The target was the alkylated DNA repair dioxygenase AlkB, a member of an enzyme family that removes alkyl lesions from nucleic acid bases. The site spanned several strands and adjoining loops, where exposed hydrophobic side chains lay near basic ones.

Target sequence: MMSLFEEISDYPLNILPHDGTVHYYGKVFSKEQSDFYYDYLFNRIPWENDEAVIFGKLILTKRKVAWFGEEKFEYTYSNRTKHAKPWTPELLELKQRCEEISGETYNSCLLNLYHDGSEGMAYHSDGEKDLKKNGAIASLTFGAERKFLFKHKQTKEKVEIFLENGSLLVMKGTTQDHWLHRLPPTTKVKTPRVNLTFRTIEEEHQ

Starting binder, a helical minibinder of 71 residues: MTKEEIIADVESELKDLRDSYSPEQLQEILNAFKRVLYSPDRKKAFDEFLKTQPNPRIIQVMIDLLMYFFQ

The two are predicted to dock like this:
């Protein structure tokens, strides 16, 4: 029998039932800090519309993106090569906070601006070949609270969570091998959400 | 996946949107997805959907489904 005097762990519970690990730390900034970073991100990030290709057709989404990290990091889309933009002091503060809490290190950040609930992200996994195998992925959210879904690739089990303003979620372990994640569209959210996804990029031949 | 398996998956995904979208809107999305899925020219069918659908919230759900299954 566990003693009633045992110290309550401040370790966040894994929200996945199996085949991966996702920790939700809740809010990791004060309200004042969250307001500051939201205003900075919304107004100062050089946002561009995201692009998708569906049946050979280029679609510009209303959702906006920006990519930061080491400038040697490259990404080719529509026959154009883009480089990650260099870190800003504010992005380094956010990166450091995520690293302190998660105990992980990151060298890349993909930002997404969702103007309202009509904008979302389809089910996917972050399993690109240049990502560190089973590396941690930190998702830091500012602005509107949104529902976030996990779906198991085999069993189709679903896990739902709401991502609060100023909150941190970390995916680690084999999560990307076994689970998809999604930000579903909704008619209930009318204000913007900014999300930062911190990841670790590795060179293929070390 | 077979087309029938894809449709079953789409139906399941649309059920998750019931608190934001009407049953009529969800049926409209499903019907539009089927028209694209079964079209001999999916690009043309998708272009016709984009031209005729005025509701951006319906368009976004359709784009999300097509990205999930075809990208």
């Amino acid at each position: 029998m566990m003693s009633l005097f045992e110290e309550i762990s401040d370790y966040p519970l894994n929200i996945l039932p199996h085949d991966g690990t996702v920790h939700y730390y809740g809010k990791v900034f004060s309200k004042e800090q969250s307001d500051f970073y939201y205003d900075y991100l919304f107004n100062r990030i050089p946002w561009e519309n995201d692009e998708a290709v569906i049946f050979g057709k280029l679609i510009l989404t209303k959702r906006k993106v920006a990519w930061f990290g080491e400038e040697k990091f490259e990404y080719t889309y529509s026959n154009r090569t883009k480089h990650a933009k260099p870190w800003t002091p504010e992005l380094l503060e956010l990166k450091q906070r995520c690293e302190e809490i998660s105990g992980e290190t990151y060298n890349s950040c993909l930002l997404n601006l969702y103007h309202d609930g009509s904008e979302g992200m389809a089910y996917h996994s972050d399993g690109e070949k240049d990502l560190k195998k089973n590396g941690a992925i930190a998702s830091l959210t500012f602005g509107a609270e949104r529902k976030f879904l996990f779906k198991h690739k085999q069993t189709k089990e679903k896990v739902e969570i709401f991502l609060e303003n100023g909150s941190l979620l970390v995916m680690k372990g084999t999560t990307q091998d076994h689970w998809l994640h999604r930000l579903p569209p909704t008619t209930k959210v009318k204000t913007p959400r900014v999300n930062l996804t911190f990841r670790t990029i590795e060179e293929e031949h070390q | 996946m077979t087309k029938e398996e894809i449709i079953a998956d789409v139906e399941s995904e649309l059920k998750d949107l019931r608190d934001s979208y009407s049953p009529e809107q969800l049926q409209e999305i499903l019907n539009a997805f089927k028209r694209v899925l079964y079209s001999p020219d999916r690009k043309k069918a998708f272009d016709e959907f984009l031209k005729t659908q005025p509701n951006p919230r319906i368009i976004q759900v359709m784009i999300d489904l097509l990205m999930y299954f075809f990208q």

In the starting complex, acidic residues on binder helix 1 formed salt bridges with target K151, K158 and R182, and the following binder loop ran along target P185 to T187. Binder helices 2, 3 and 4 gathered around target I54 and F55, with helix 4 also reaching the target loop from D116 to Y123.

All structures and effects reported here came from predicting complexes and comparing their computed interfaces; none was measured. Each variant carried one or two swaps in the binder and was compared with its parent, the best design up to that point.

## Variant 1: D19E and Y21K

In the binder loop, D19 formed a salt bridge with target K147, and Y21 rested against target P185. Per the model, swapping in E19 and K21 probably impaired recognition of the target severely, and the parent was kept. Neither new residue held a stable contact, and binder S20, between them, lost its hydrogen bonds to target T186 and T187. The whole loop appeared to have loosened, although the effect could not be assigned to either swap.

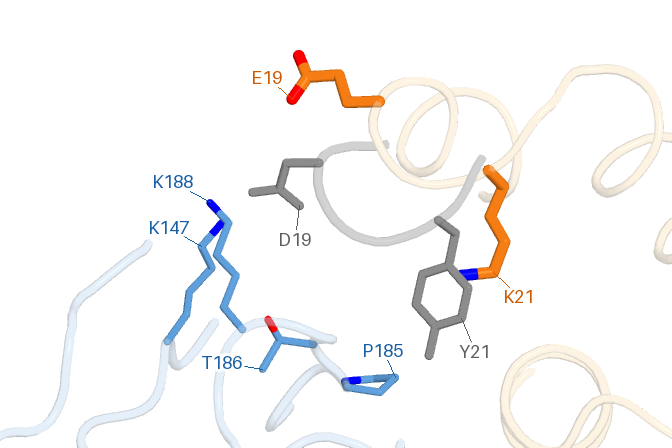
Binder swaps D19E and Y21K near target K147, P185, T186 and K188, with old side chains gray, new ones orange and target residues blue. Dashes in these pictures mark polar contacts in a single prediction; some don't hold up in repeat predictions, and the text doesn't count them.

## Variant 2: L17I

L17I moved the branch point of a helix 1 side chain that only grazed target R182, P184 and P185. For this variant, the interface was predicted to bind about as well as before, and the swap was not adopted. I17 settled against target P185, and helix 1 gained contacts with target L149, K156 and K158, while binder Q60 left target S118. These rearrangements evidently brought no net benefit.

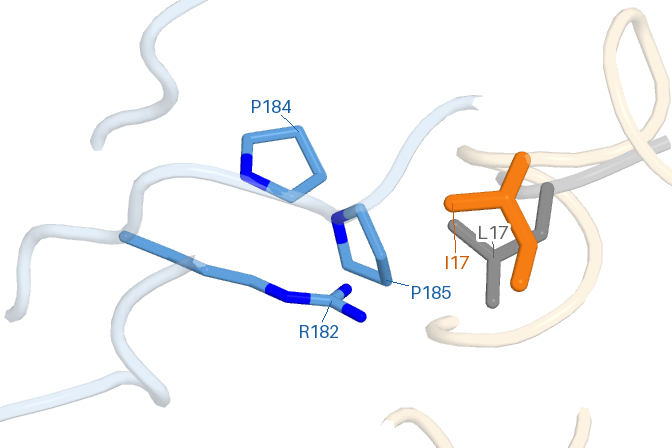
Binder swap L17I beside target R182, P184 and P185.

## Variant 3: Y21I and D64L

Y21I replaced the ring lying on target P185, and D64L replaced a helix 4 carboxylate next to target A122. The prediction was that this variant might well bind less tightly than the parent, which was retained. L64 spread across target G120, M121, A122 and P185, but I21 found no lasting partner, and binder R57 lost its salt bridge to target D116. The added nonpolar contact apparently did not repay the losses around it.

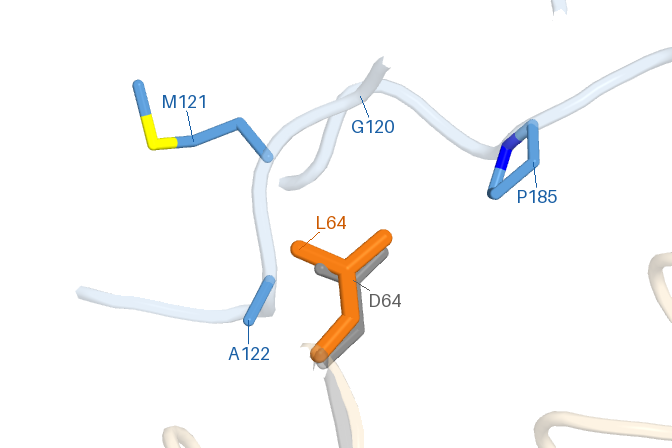
Binder swap D64L with target G120, M121, A122 and P185.

## Variant 4: Y68F

Y68F removed the hydroxyl from a helix 4 ring that leaned on target Y123 and L180. According to the model, the swap probably weakened recognition greatly, and it was discarded. F68 kept target Y123 but not L180, and binder D47 and L50 no longer lay against target K57. A shift in how the binder sat was possible, but the contacts did not readily explain so large a penalty.

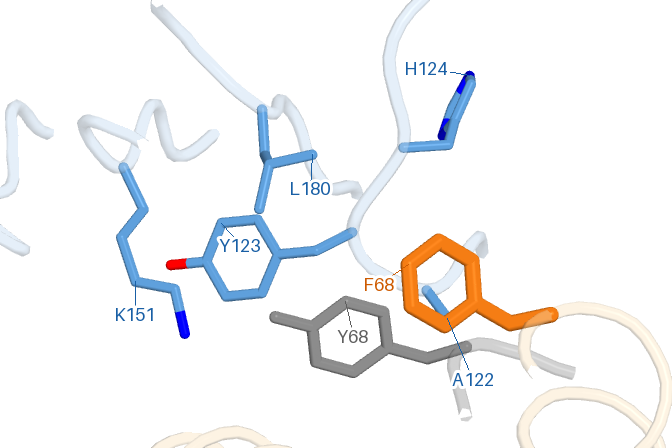
Binder swap Y68F among target A122, Y123, H124, K151 and L180.

## Variant 5: K43V and D64K

K43V shortened a helix 3 residue that brushed target F55 and K57, while D64K reversed the charge beside target A122. The resulting interface was computed to bind far worse, leaving the parent in place. The binder could not be placed reliably, so no new contacts could be read. A lysine might have been unwelcome near the target's basic residues, but its effect was not separated from that of K43V.

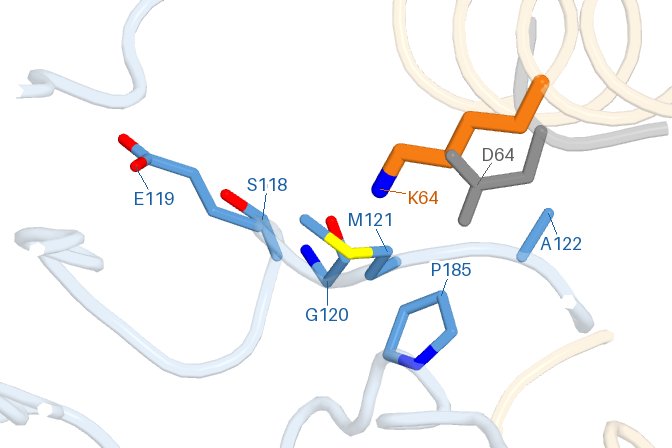
Binder swap D64K with target S118 to A122 and P185.

## Variant 6: D64L

D64L was next made by itself, again replacing the aspartate adjoining target A122. Taken alone, it was expected to bind much less tightly than the parent and was dropped. The prediction gave no trustworthy placement of the binder. Every variant lacking D64 had fared worse, suggesting that a short acidic side chain suited this position. Why leucine cost less in company with Y21I remained unexplained.

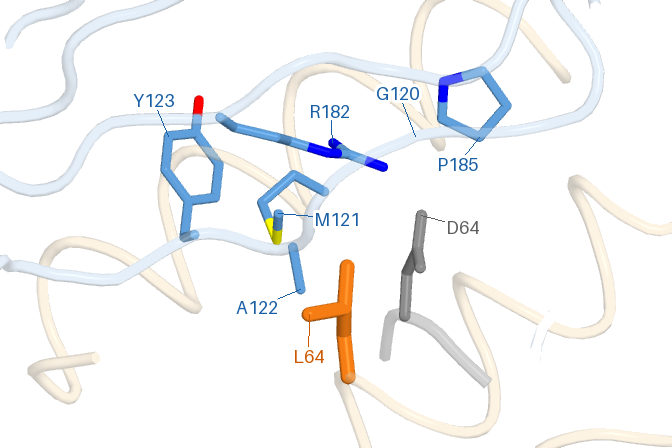
Binder swap D64L, laid onto the earlier design's pose, with target G120 to Y123, R182 and P185.

## Variant 7: F46I

F46I removed a helix 3 ring that contacted target I54, F55, K57 and I59. Per the model, this probably impaired recognition, and F46 was retained. I46 only skimmed target I54, F55 and K57, binder V36 lost touch with target F55, and salt bridges from binder D9 and E13 also lapsed. The smaller, branched side chain was probably unable to span the hydrophobic patch.

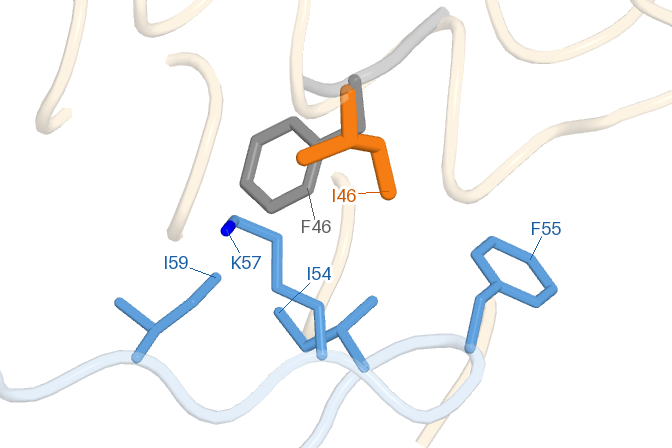
Binder swap F46I facing target I54, F55, K57 and I59.

## Variant 8: Q71R

Q71R added a positive charge to the binder's last residue, which made only glancing contact with target V53. For this variant, predicted binding was essentially unchanged, and the parent stood. R71 had no persistent partner, and the salt bridge from binder D9 to target K151 was absent. The terminal side chain seemed to contribute little in either form.

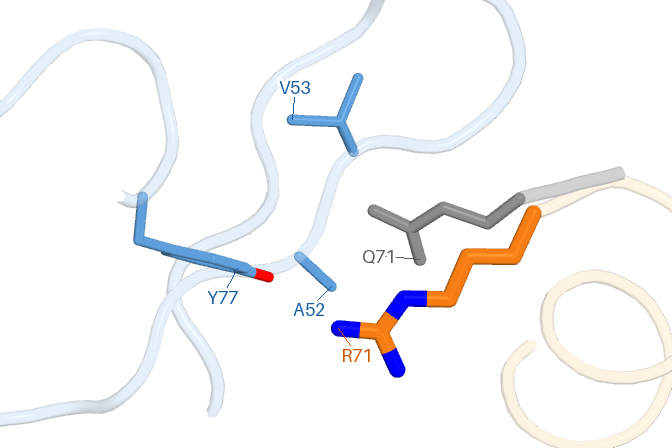
Binder swap Q71R near target A52, V53 and Y77.

## Variant 9: V36I and R42F

V36I in helix 2 and R42F in helix 3 altered two residues that flanked target F55. Taken together, the swaps were predicted to loosen binding, and neither was kept. Both new side chains still met target F55, while binder D47 lost its packing against target K57. Greater hydrophobicity thus won these positions no new partners, though which swap did the harm was unresolved.

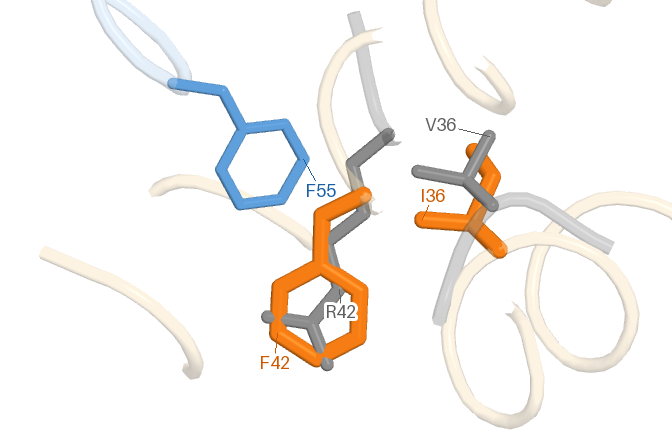
Binder swaps V36I and R42F around target F55.

## Variant 10: R42Y

R42Y exchanged only the arginine lying against target F55. The model indicated that recognition probably suffered, so the parent was unchanged. Y42 preserved that contact, but binder L50 parted from target K57. Both variants with a ring at binder position 42 had lost some packing against target K57, hinting that a flexible arginine let helix 3 sit more comfortably.

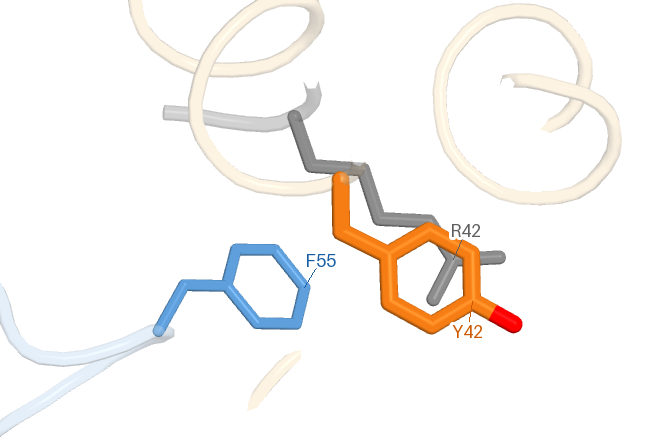
Binder swap R42Y beside target F55.

## Variant 11: M67E and Y68F

M67E and Y68F changed neighbors in helix 4, where methionine touched target A52 and I54 and tyrosine touched target Y123 and L180. For this variant, the interface was predicted to bind better, and it became the parent. E67 retained target I54, F68 reached both Y123 and L180, and binder S12 gained hydrogen bonds to target K158, although binder D9 lost its bridge to target K151.

Because Y68F alone had been strongly unfavorable, M67E evidently made the difference in the presence of F68. Added negative charge may have suited the basic site, but E67 formed no salt bridge and was never tested with Y68.

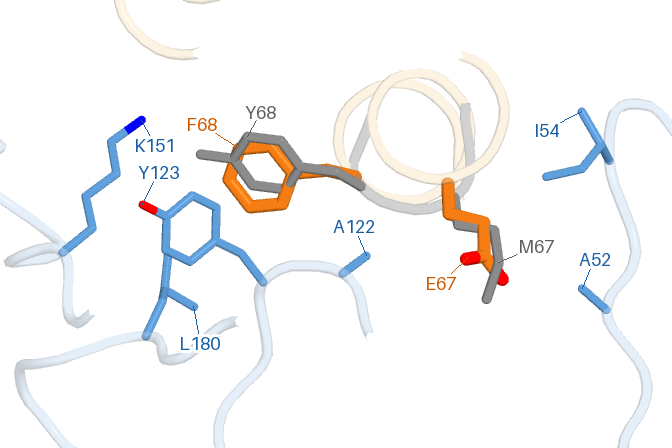
Binder swaps M67E and Y68F with target A52, I54, A122, Y123, K151 and L180.

## Variant 12: Y21N and Q60D

In the new parent, binder Y21 covered target P185 to T187, and binder Q60 contacted target S118 and P185. With N21 and D60 in their place, the variant was expected to bind far less tightly and was set aside. N21 made no consistent contact, D60 scarcely reached target S118, and helix 1 lost interactions with target K147, K158 and P184. Both replacements were probably too short to cover the target's P185.

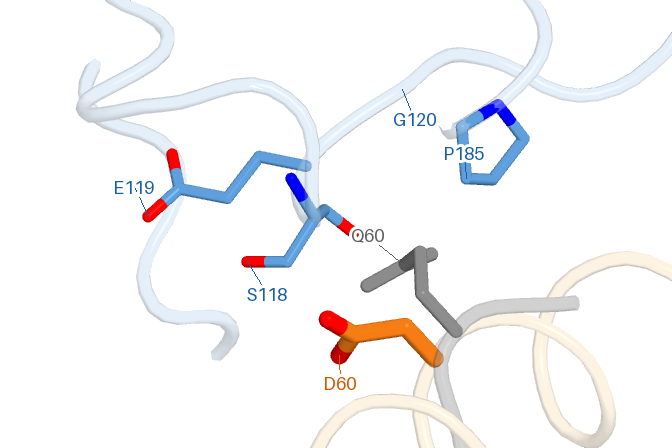
Binder swap Q60D near target S118, E119, G120 and P185.

## Variant 13: Y21I and V36L

Y21I again removed the ring over target P185 to T187, and V36L enlarged a residue touching target F55. Per the model, the pair probably damaged recognition badly, and it was not carried forward. L36 still met target F55, whereas I21 was disengaged and binder S12 and D16 lost backbone hydrogen bonds. Although never swapped alone, Y21 looked important, since lysine, asparagine and isoleucine had each failed to hold its contacts.

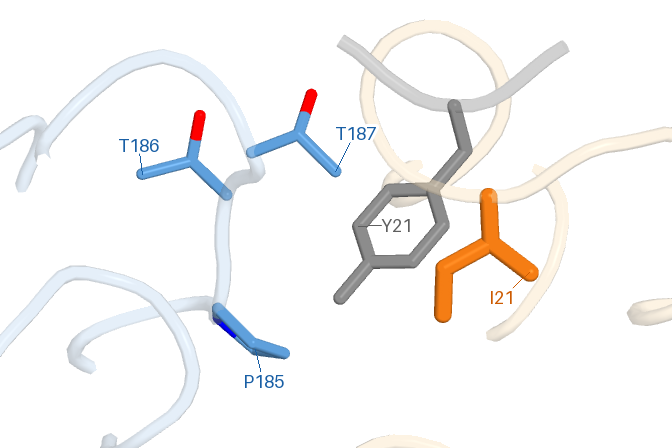
Binder swap Y21I alongside target P185, T186 and T187.

## Variant 14: E13Q

E13Q neutralized a helix 1 glutamate that bridged to target K151, K158 and R182 and hydrogen-bonded to target Y123. The E13Q interface was computed to bind better, making this variant the parent. Q13 lay against target Y123 and formed a backbone hydrogen bond with target R182. Binder D9 regained target K151, while binder D64 lost a salt bridge to target R182. An amide is cheaper to strip of water than a carboxylate, which may have outweighed the lost ion pairs.

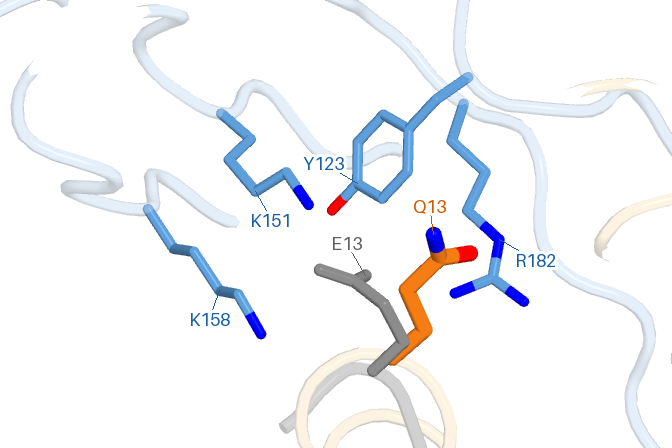
Binder swap E13Q among target Y123, K151, K158 and R182.

## Variant 15: L17I

L17I was repeated in a parent whose leucine now rested on target P184. On its own, the swap was predicted to make binding much weaker, and L17 stayed. I17 contacted target P185 instead, binder S12 and D16 lost interactions with target K158, and binder D19 lost its bridge to target K147. As the same swap had been neutral in variant 2, the intervening changes had probably left helix 1 less tolerant of branching near the backbone.

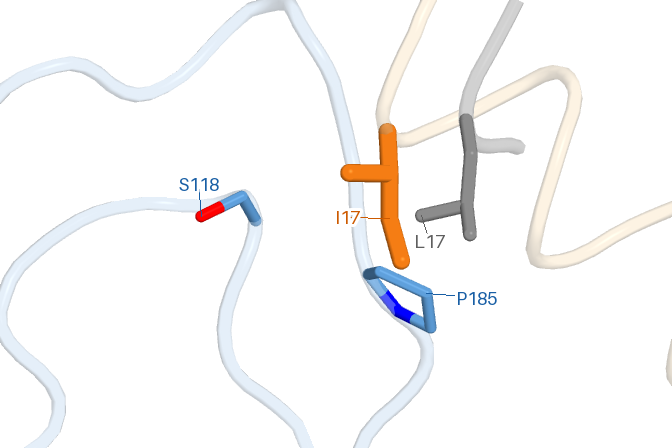
Binder swap L17I, with the old binder laid onto the new pose, near target S118 and P185.

## Variant 16: D9E

D9E added a methylene group to the helix 1 acid paired with target K151. In the model, this probably enhanced recognition, and the variant became the parent. E9 kept the salt bridge, binder S12 gained a hydrogen bond to target K151, and binder D16 gained a hydrogen bond to target Y123 and a bridge to target R182. The longer reach may have preserved the ion pair while letting the helix settle.

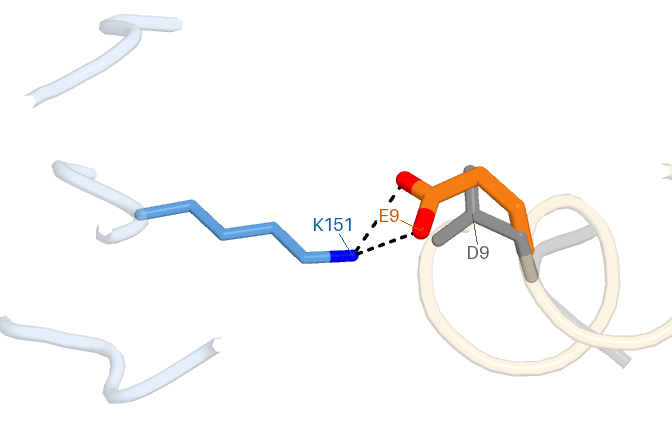
Binder swap D9E opposite target K151.

## Variant 17: D19E and R57K

D19E and R57K both conserved charge. Binder D19 engaged target K147 and K188, while binder R57 bridged to target D116, lay along G117, S118 and T187, and hydrogen-bonded to the backbone of T186 and V189. This interface was predicted to bind worse, and the parent was kept. E19 retained its partners, but binder K57 kept only target S118 and T187. Loss of the guanidinium group, which can bond in several directions, was the likelier cause, though it was not isolated.

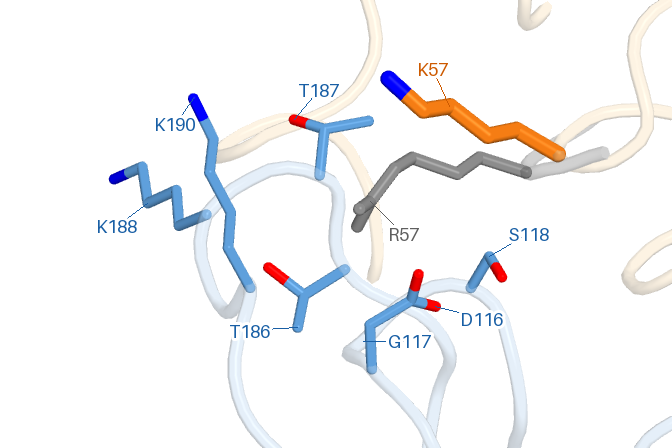
Binder swap R57K with target D116, G117, S118, T186, T187, K188 and K190.

## Final design and target preferences

The best design was variant 16, which carried D9E, E13Q, M67E and Y68F. Its interface was modelled with confidence and was predicted to bind far better than that of the starting design.

Final sequence: MTKEEIIAEVESQLKDLRDSYSPEQLQEILNAFKRVLYSPDRKKAFDEFLKTQPNPRIIQVMIDLLEFFFQ

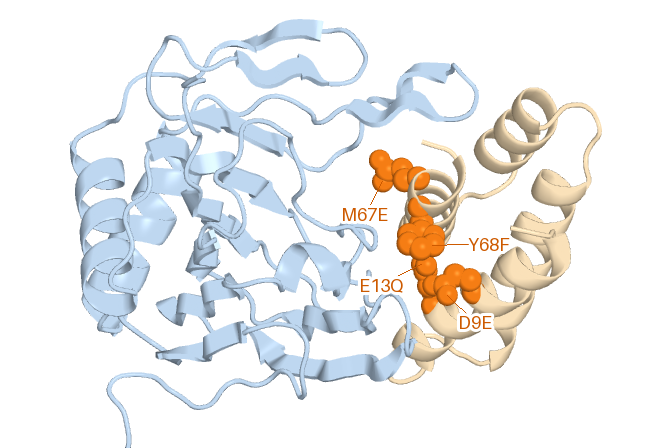
The final complex, with the target pale blue, the binder pale orange and side chains that differ from the start as orange spheres.

Against the target's basic K147, K151, K158 and R182, the predictions favored acids at binder positions 9, 16 and 19, with the longer glutamate at 9 and a neutral amide at 13. Along target P184 to T187, the best design used binder L17, a hydrogen-bonding S20 and an aromatic Y21, with binder R57 and D64 securing the neighboring target loop. Around target I54 and F55, the predictions favored a large ring at binder position 46 and arginine at 42, supported by V36, I63, L66 and F70. Binder F68, against target Y123 and L180, was favored only together with E67.

The predictions disfavored replacing the binder's rings at 21 or 46, placing a ring at 42, putting leucine or lysine at 64 and, in the refined interface, using isoleucine at 17. Shortening binder R57 or Q60 also looked unfavorable, although this, like the evidence for Y21, rested on paired swaps.